Scientist: The target is a toxin from Chlorobiaceae: MPKIIIRPLVVEDLAEIWSYIAEDSSNRADSFVDFIDGKFHELAQSPRIGRSRNELLPGLCSFPVGRYIIFYLIIPDGIEVVRVLHASRDIDDQLNPQQ

The starting nanobody, numbered sequentially along its chain, is: EVQLVESGGGVVQPGGSLRLSCAASGFTFGIYAMSWVRQAPGKGPEWVSSISGSGDSIYYADSVKGRFTISRDNSKNTLYLQMNSLRPEDTALYYCARERPVLPGKITKSSQGTLVTVSS

Modelled complex:
């Protein structure tokens, strides 16, 4: 059975995405978060379908969902979701917030 | 597929206690708020309690406050309802529900229910 580990910051990412879409439609916001959760399960089944992003973090993978990108690591028997970010954001700053 | 399977119902005397469990699968449990709802014979559904995905926010109906405790264990994908000081008016079909992501307030999936009967 594939494992899905969600980092705490991912929950905040999803809440931000939900809130943004809900300004237009709460039903669409609900549906989109459900869709992203479904993609977590798809990625856990087939972790190598994403794009390698070693230049951002060692072992990092990405997978686009609409205007957002799922960032994750491959782990034994599944994935660890690192972030879910809008494609227009400074991805390096978001993944490495030391600055 | 989303599945919610509850257990722990039964017959108990007034003043007794029961603990209901709800096992969840088919979704990432920690993203979603969860709730317990009950339906007494011949009545409409009554919201009992809700808990946020993280467990940080908890809400109760006035009718159960101080007697019932909702909790969740996200590592086990399980929702609980501890029911103490049970009264005959607590007799109902109890079911767990997944609510919308982030905020409670809209049920998106419900279990079949487990019967709790409080009688002498």
């Amino acid at each position: 059975m594939p494992k899905i580990i969600i980092r705490p910051l991912v929950v905040e990412d999803l809440a931000e995405i939900w809130s943004y879409i809900a300004e237009d439609s709460s039903n669409r916001a609900d549906s989109f978060v459900d869709f992203i959760d479904g993609k977590f399960h798809e990625l856990a089944q087939s972790p190598r379908i994403g794009r390698s992003r070693n230049e951002l973090l060692p072992g990092l993978c990405s997978f686009p969902v609409g205007r957002y990108i799922i960032f994750y690591l491959i782990i034994p028997d599944g994935i660890e979701v690192v972030r879910v970010l809008h494609a227009s954001r400074d991805i390096d700053d978001q993944l490495n917030p030391q600055q | 597929e989303v599945q919610l399977v509850e257990s722990g119902g039964g017959v108990v005397q007034p003043g007794g206690s029961l603990r209901l469990s709800c096992a969840a699968s088919g979704f990432t449990f920690g993203i979603y708020a969860m709730s317990w709802v009950r339906q007494a014979p011949g009545k409409g559904p009554e919201w009992v309690s809700s808990i946020s995905g993280s467990g940080d926010s908890i809400y109760y109906a006035d009718s159960v406050k101080g007697r019932f405790t909702i909790s969740r264990d996200n590592s086990k994908n399980t929702l609980y309802l501890q029911m103490n000081s049970l009264r005959p008016e607590d007799t109902a079909l109890y079911y767990c529900a997944r609510e919308r992501p982030v905020l409670p307030g809209k049920i998106t999936k419900s279990s079949q229910g487990t019967l709790v009967t409080v009688s002498s």

All structures and binding outcomes here are computed, not measured.

The first design is R100E. The binder's Arg100 lies against the target's Asp30 and forms a salt bridge with it. What happens?

Colleague: It is expected to be a much weaker binder than the start, with no reliable placement on the target. Glutamate probably turns an attraction to Asp30 into repulsion between like charges.

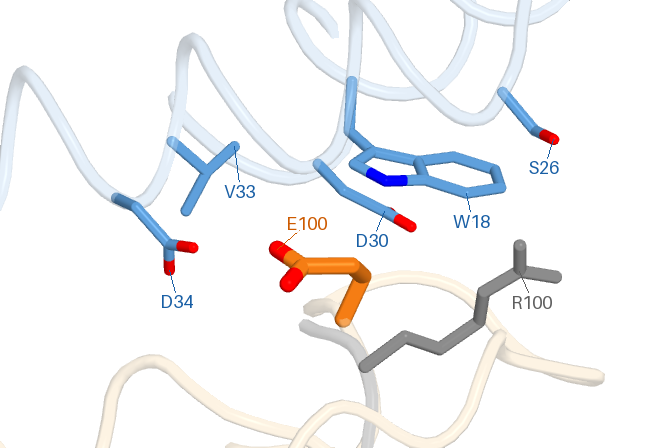
R100E near Trp18, Asp30 and Asp34, with the old side chain gray, the new one orange and target residues blue. Each close-up shows one of several predicted models, with close polar atoms joined by dashes; the text counts only contacts that most of the models share.

Scientist: What about V102I? The binder's Val102 rests on the target's helical residues Ala15 and Trp18.

Colleague: A stronger binder is expected, and this becomes the running best. Isoleucine keeps those contacts and also reaches the target's Leu14. In this setting, its extra carbon seems to fill out the hydrophobic contact.

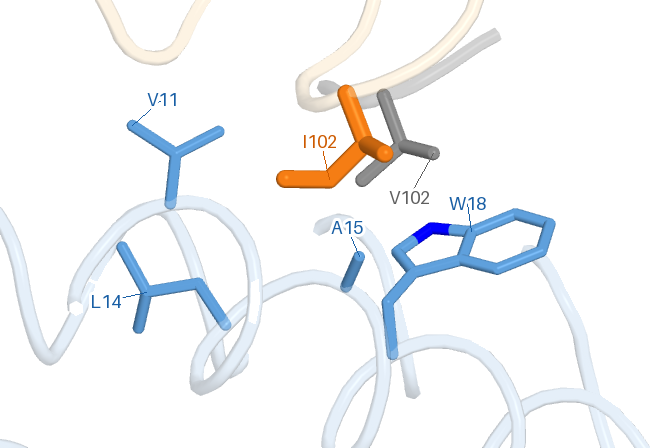
V102I beside the target's Leu14, Ala15 and Trp18.

Scientist: R98K changes a binder arginine that has no consistent contact with the target. How does it fare?

Colleague: It is expected to be a stronger binder, so R98K joins V102I in the running best. Lysine makes no lasting contact either, so the contacts don't explain the gain.

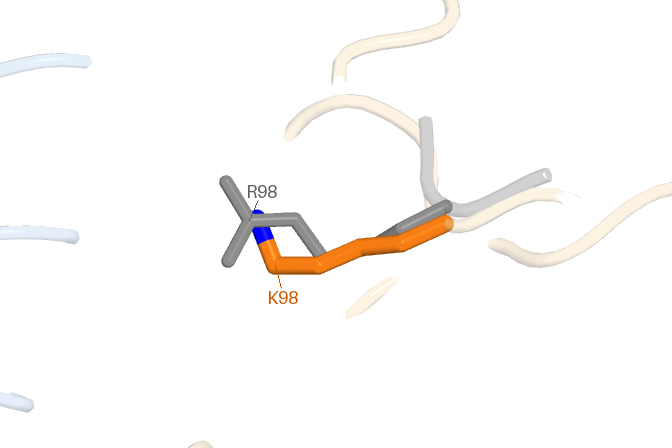
R98K, with no target residue close enough to draw.

Scientist: And K106H, where the binder's lysine just grazes the target's Asn27?

Colleague: That design is expected to be a weaker binder, and Lys106 stays. Histidine brushes the target's Asp30 instead. Giving up positive charge near an acidic surface may matter, though such faint contacts are thin evidence.

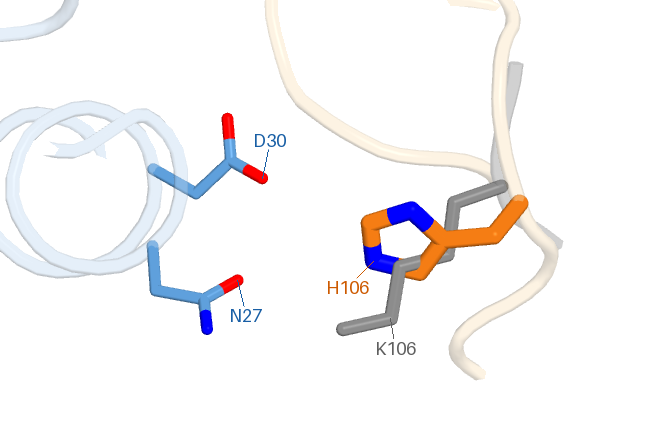
K106H with the target's Asn27 and Asp30.

Scientist: The binder's Tyr32 hydrogen-bonds to the target's Asp34 and lies against Asp34 and Asp37. What does Y32E do?

Colleague: The expectation is a much weaker binder, and no dependable bound arrangement emerges. The likely trouble is that the edit removes the ring while placing a negative charge beside those aspartates.

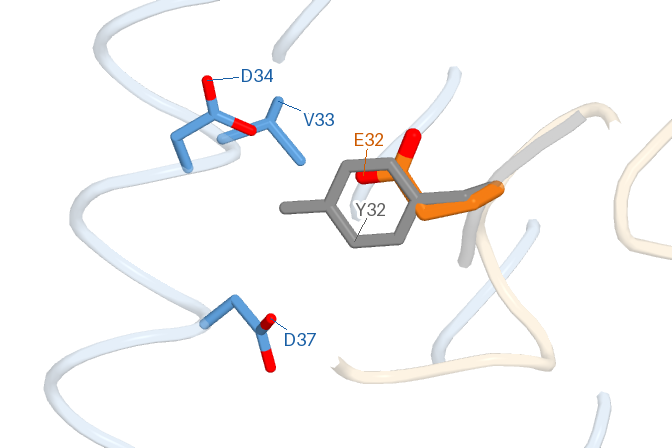
Y32E laid onto the earlier design's pose, near the target's Val33, Asp34 and Asp37.

Scientist: Next is I31T. The binder's Ile31 sits against the target's Leu14, Asp37 and Phe40.

Colleague: This is expected to be a far weaker binder than the running best. Its position on the target becomes uncertain. Threonine is smaller and more polar, so it presumably cannot cover Leu14 and Phe40 as isoleucine does.

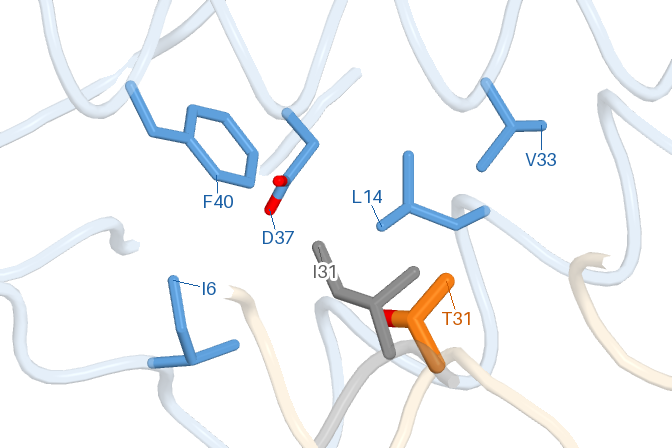
I31T among the target's Ile6, Leu14, Asp37 and Phe40.

Scientist: How about T28D+I102L? The binder's Thr28 touches the target's Ile6 and hydrogen-bonds to Asp37 through both backbone and side chain. The binder's Ile102 meets Leu14, Ala15 and Trp18.

Colleague: Together they are expected to give a much weaker binder, with no trustworthy pose, so neither is kept. Aspartate could repel Asp37, and leucine's different branching could fit poorly, but their effects can't be separated here.

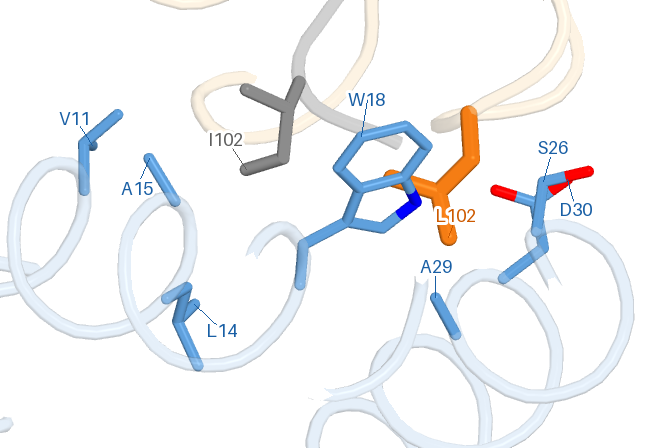
I102L laid onto the earlier design's pose, near the target's Leu14, Ala15 and Trp18.

Scientist: R100Y puts an aromatic ring in place of the binder arginine that pairs with the target's Asp30. What follows?

Colleague: A much weaker binder is expected. Tyrosine lies against the target's Asp30, Val33 and Asp34 and hydrogen-bonds to Asp34. Other contacts shift: the binder's Ile31 gains the target's Ile6, for example, while its Ile102 loses Leu14. The new contacts apparently cannot make up for the salt bridge, which fits the glutamate result too.

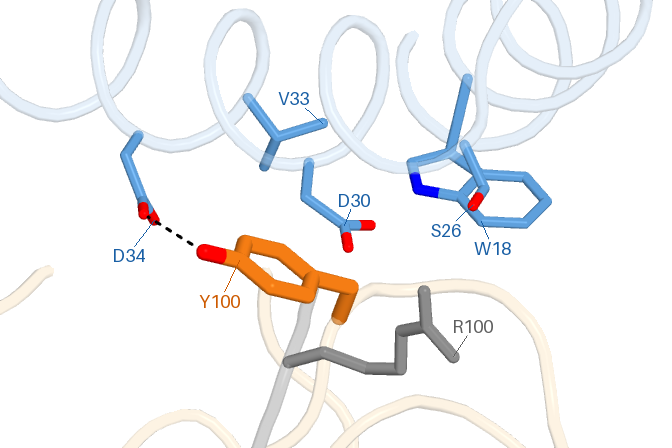
R100Y with the target's Asp30, Val33 and Asp34.

Scientist: What of S54E? The binder's Ser54 has no regular partner on the target.

Colleague: It is expected to be about as strong a binder as the running best, so Ser54 stays. Glutamate reaches the target's Val11, but a charged group against a nonpolar side chain probably offers little.

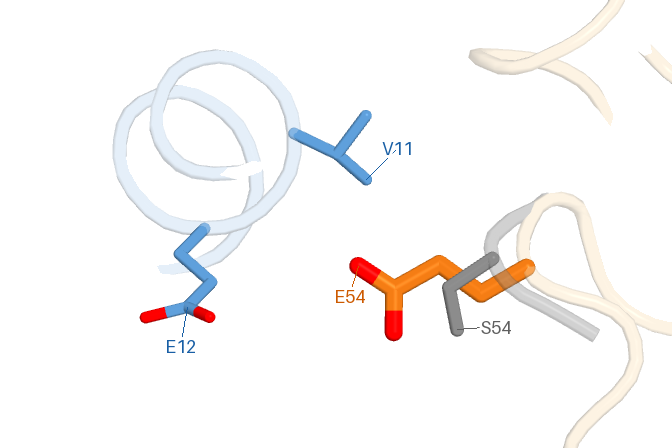
S54E near the target's Val11 and Glu12.

Scientist: T28Y replaces the binder threonine that touches the target's Ile6 and hydrogen-bonds to Asp37. What is predicted?

Colleague: It is expected to be a far weaker binder, and it finds no convincing placement. Tyrosine also has a hydroxyl, but at the end of a long ring. It probably cannot reproduce threonine's close bond to Asp37 and may crowd the site.

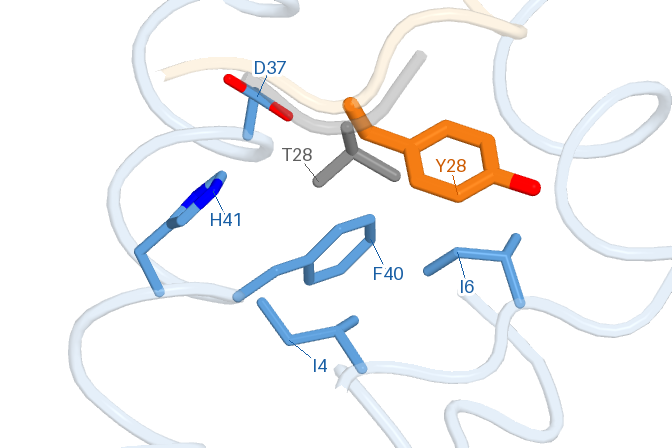
T28Y among the target's Ile4, Ile6, Asp37, Phe40 and His41.

Scientist: And P101N? The binder's Pro101 nestles against Asp30 and Val33 on a target helix.

Colleague: A much weaker binder is the expectation, with the bound arrangement left unresolved. Proline offers Val33 a nonpolar ring and restricts the binder's loop backbone. Flexible, polar asparagine plausibly gives up both advantages.

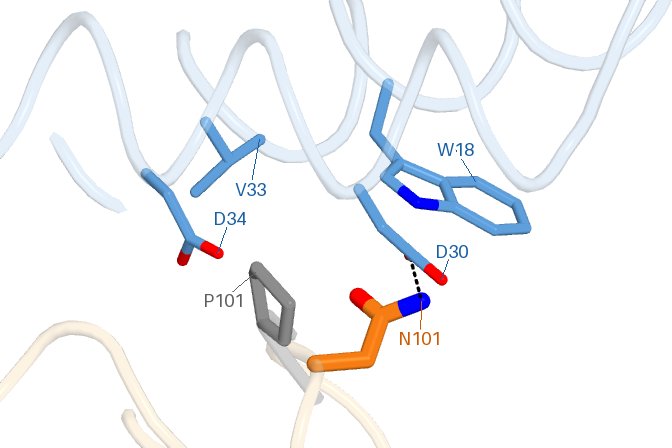
P101N with the target's Trp18, Asp30, Val33 and Asp34.

Scientist: Y32H puts a different ring where the binder's tyrosine bonds to the target's Asp34 and leans on Asp37. How does that compare?

Colleague: It is expected to be a much weaker binder. Histidine only skims those aspartates, and the hydrogen bond is gone. The binder's Pro101 picks up Asp34, but its Ile31 loses the target's Phe40. The smaller ring seems too short to do tyrosine's job.

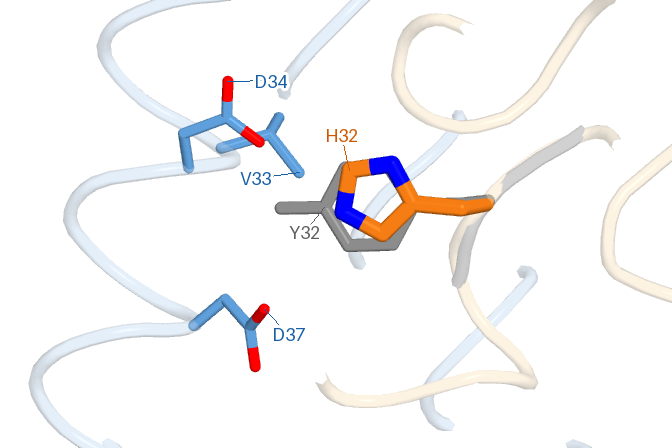
Y32H beside the target's Val33, Asp34 and Asp37.

Scientist: Then Y32N, with an amide replacing that same tyrosine against the target's Asp34 and Asp37?

Colleague: This too is expected to be a far weaker binder. Asparagine makes only glancing contact with Asp34, although the binder's Pro101 again gains that residue. Taken with glutamate and histidine, it suggests that polarity alone is insufficient, and that tyrosine's reach and broad ring matter.

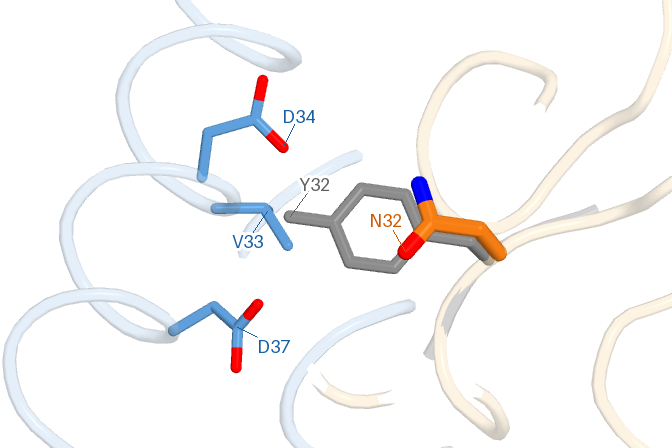
Y32N beside the target's Val33, Asp34 and Asp37.

Scientist: In A33P+L103Y, neither of the old binder residues, Ala33 and Leu103, stays in contact with the target. What is the outcome?

Colleague: The design is expected to be a much stronger binder, and both edits enter the running best. Tyr103 settles against the target's Trp18, which the binder's Ile102 gives up, and the binder's Pro101 gains the target's Asp34. Pro33 has no persistent contact. Aromatic packing on tryptophan may help, and proline may steady the loop beside Tyr32, but neither edit can be credited alone.

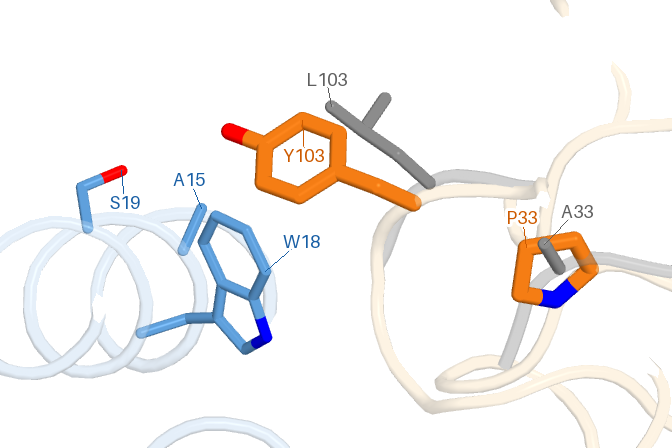
A33P+L103Y with the target's Ala15, Trp18 and Ser19.

Scientist: The binder's Lys98 now lightly brushes the target's Asp34. What does K98W do?

Colleague: It is expected to make a much weaker binder, without a credible bound pose. The bulky indole may disturb the binder's loops, and it removes a positive charge near Asp34. Lysine's faint contact hardly accounts for so large an effect.

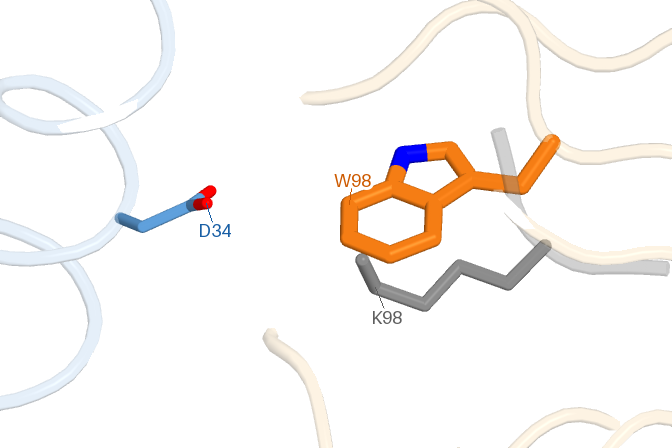
K98W near the target's Asp34.

Scientist: What about P104R, at a binder proline with no sustained target contact?

Colleague: It is expected to be neither a stronger nor a weaker binder, so Pro104 remains. Arginine doesn't engage the target either. Added positive charge seems to bring little without a partner in reach.

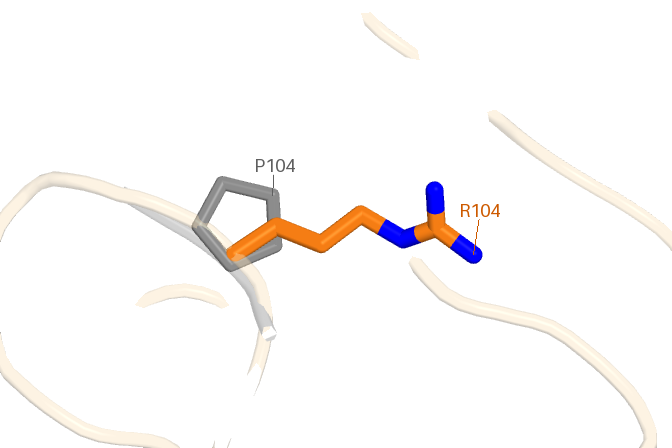
P104R, with no target residue close enough to draw.

Scientist: G26F adds a side chain where the binder's glycine grazes the target's His41. How does it do?

Colleague: A binder of similar strength is expected, and the edit isn't carried forward. Phenylalanine rests on the target's Met1. Chain ends are often mobile, which may make that contact worth little.

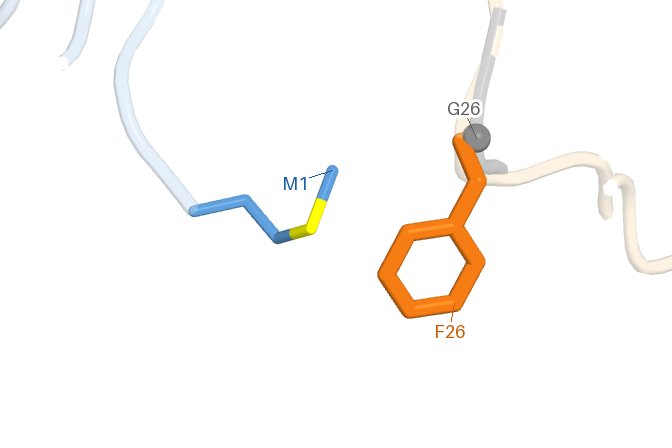
G26F beside the target's Met1.

Scientist: Consider F27D+I102V. The binder's Phe27 skims the target's Asp37 and His41, while its Ile102 now sits against Leu14 and Ala15.

Colleague: That pair is expected to yield a far weaker binder, with no settled placement. Aspartate brings negative charge near Asp37 and removes a ring that may support the binder's loop, while valine trims a hydrophobic side chain. This design alone can't apportion the loss.

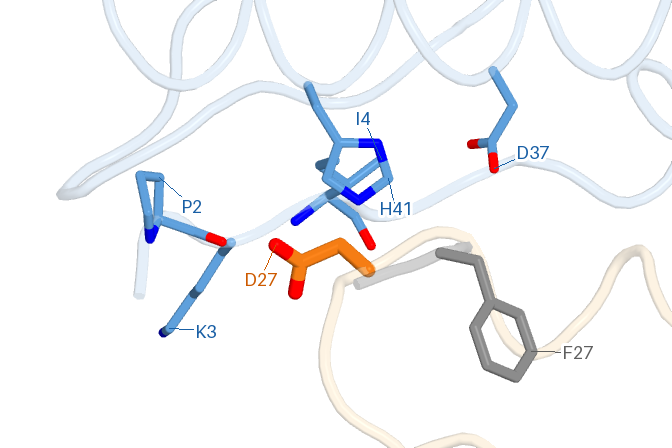
F27D laid onto the earlier design's pose, near the target's Ile4, Asp37 and His41.

Scientist: And I102V by itself, shortening the binder side chain that meets the target's Leu14 and Ala15?

Colleague: It is expected to be an about equally strong binder, so Ile102 stays. Valine now reaches both Leu14 and Ala15, whereas it missed Leu14 in the starting design, which may explain why isoleucine's earlier advantage has faded. This also points to F27D as the main liability in the previous pair.

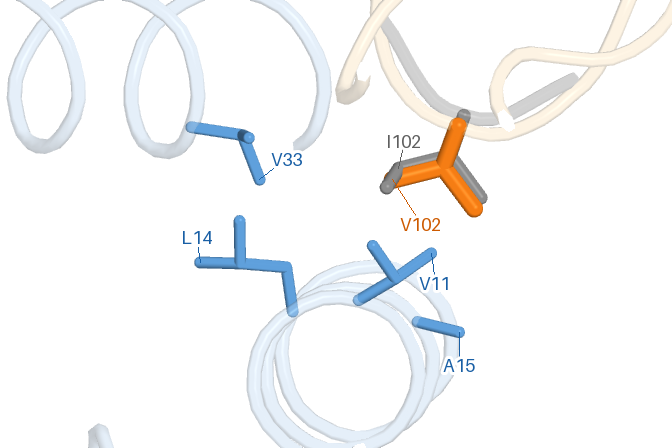
I102V with the target's Val11, Leu14, Ala15 and Val33.

Scientist: Which design comes out best overall?

Colleague: The one carrying A33P+R98K+V102I+L103Y. It is expected to be a much stronger binder than the start, and its interface is predicted with confidence. Its sequence is: EVQLVESGGGVVQPGGSLRLSCAASGFTFGIYPMSWVRQAPGKGPEWVSSISGSGDSIYYADSVKGRFTISRDNSKNTLYLQMNSLRPEDTALYYCAKERPIYPGKITKSSQGTLVTVSS

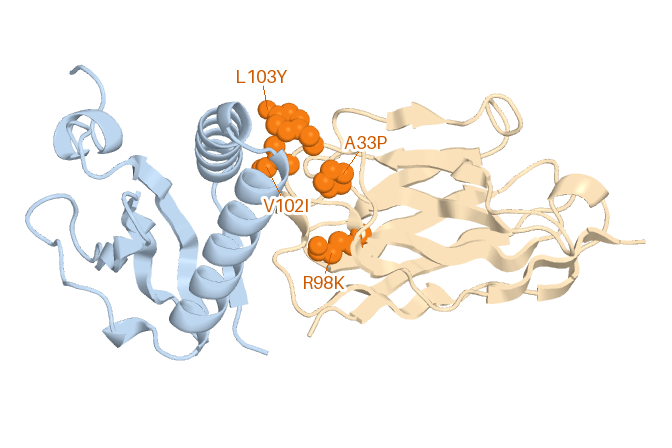
The whole final complex, with the target pale blue, the binder pale orange and the side chains changed by A33P+R98K+V102I+L103Y as orange spheres.

Scientist: So what does this target want from a binder?

Colleague: The predictions favor specific partners for its acidic helix. The binder's Arg100 supplies a positive charge for the target's Asp30, its Tyr32 a long aromatic side chain that hydrogen-bonds to Asp34 and Asp37, and its Thr28 a compact hydroxyl-bearing residue that bonds to Asp37 beside Ile6.

They also favor nonpolar cover for the neighboring hydrophobic surface. The binder's Ile31 meets the target's Leu14 and Phe40, its rigid Pro101 meets Val33, and isoleucine or valine at position 102 meets Leu14 and Ala15. The binder's aromatic Tyr103 against the target's Trp18 is favored together with Pro33, and so is Lys98, for less clear reasons.

They argue against acidic binder residues facing the target's aspartates, shorter polar replacements for Ile31 or Tyr32, asparagine in place of Pro101, and bulky rings at binder positions 28, 98 or 100. Extra contacts at the edge, from positions 26 or 54, bring no predicted gain.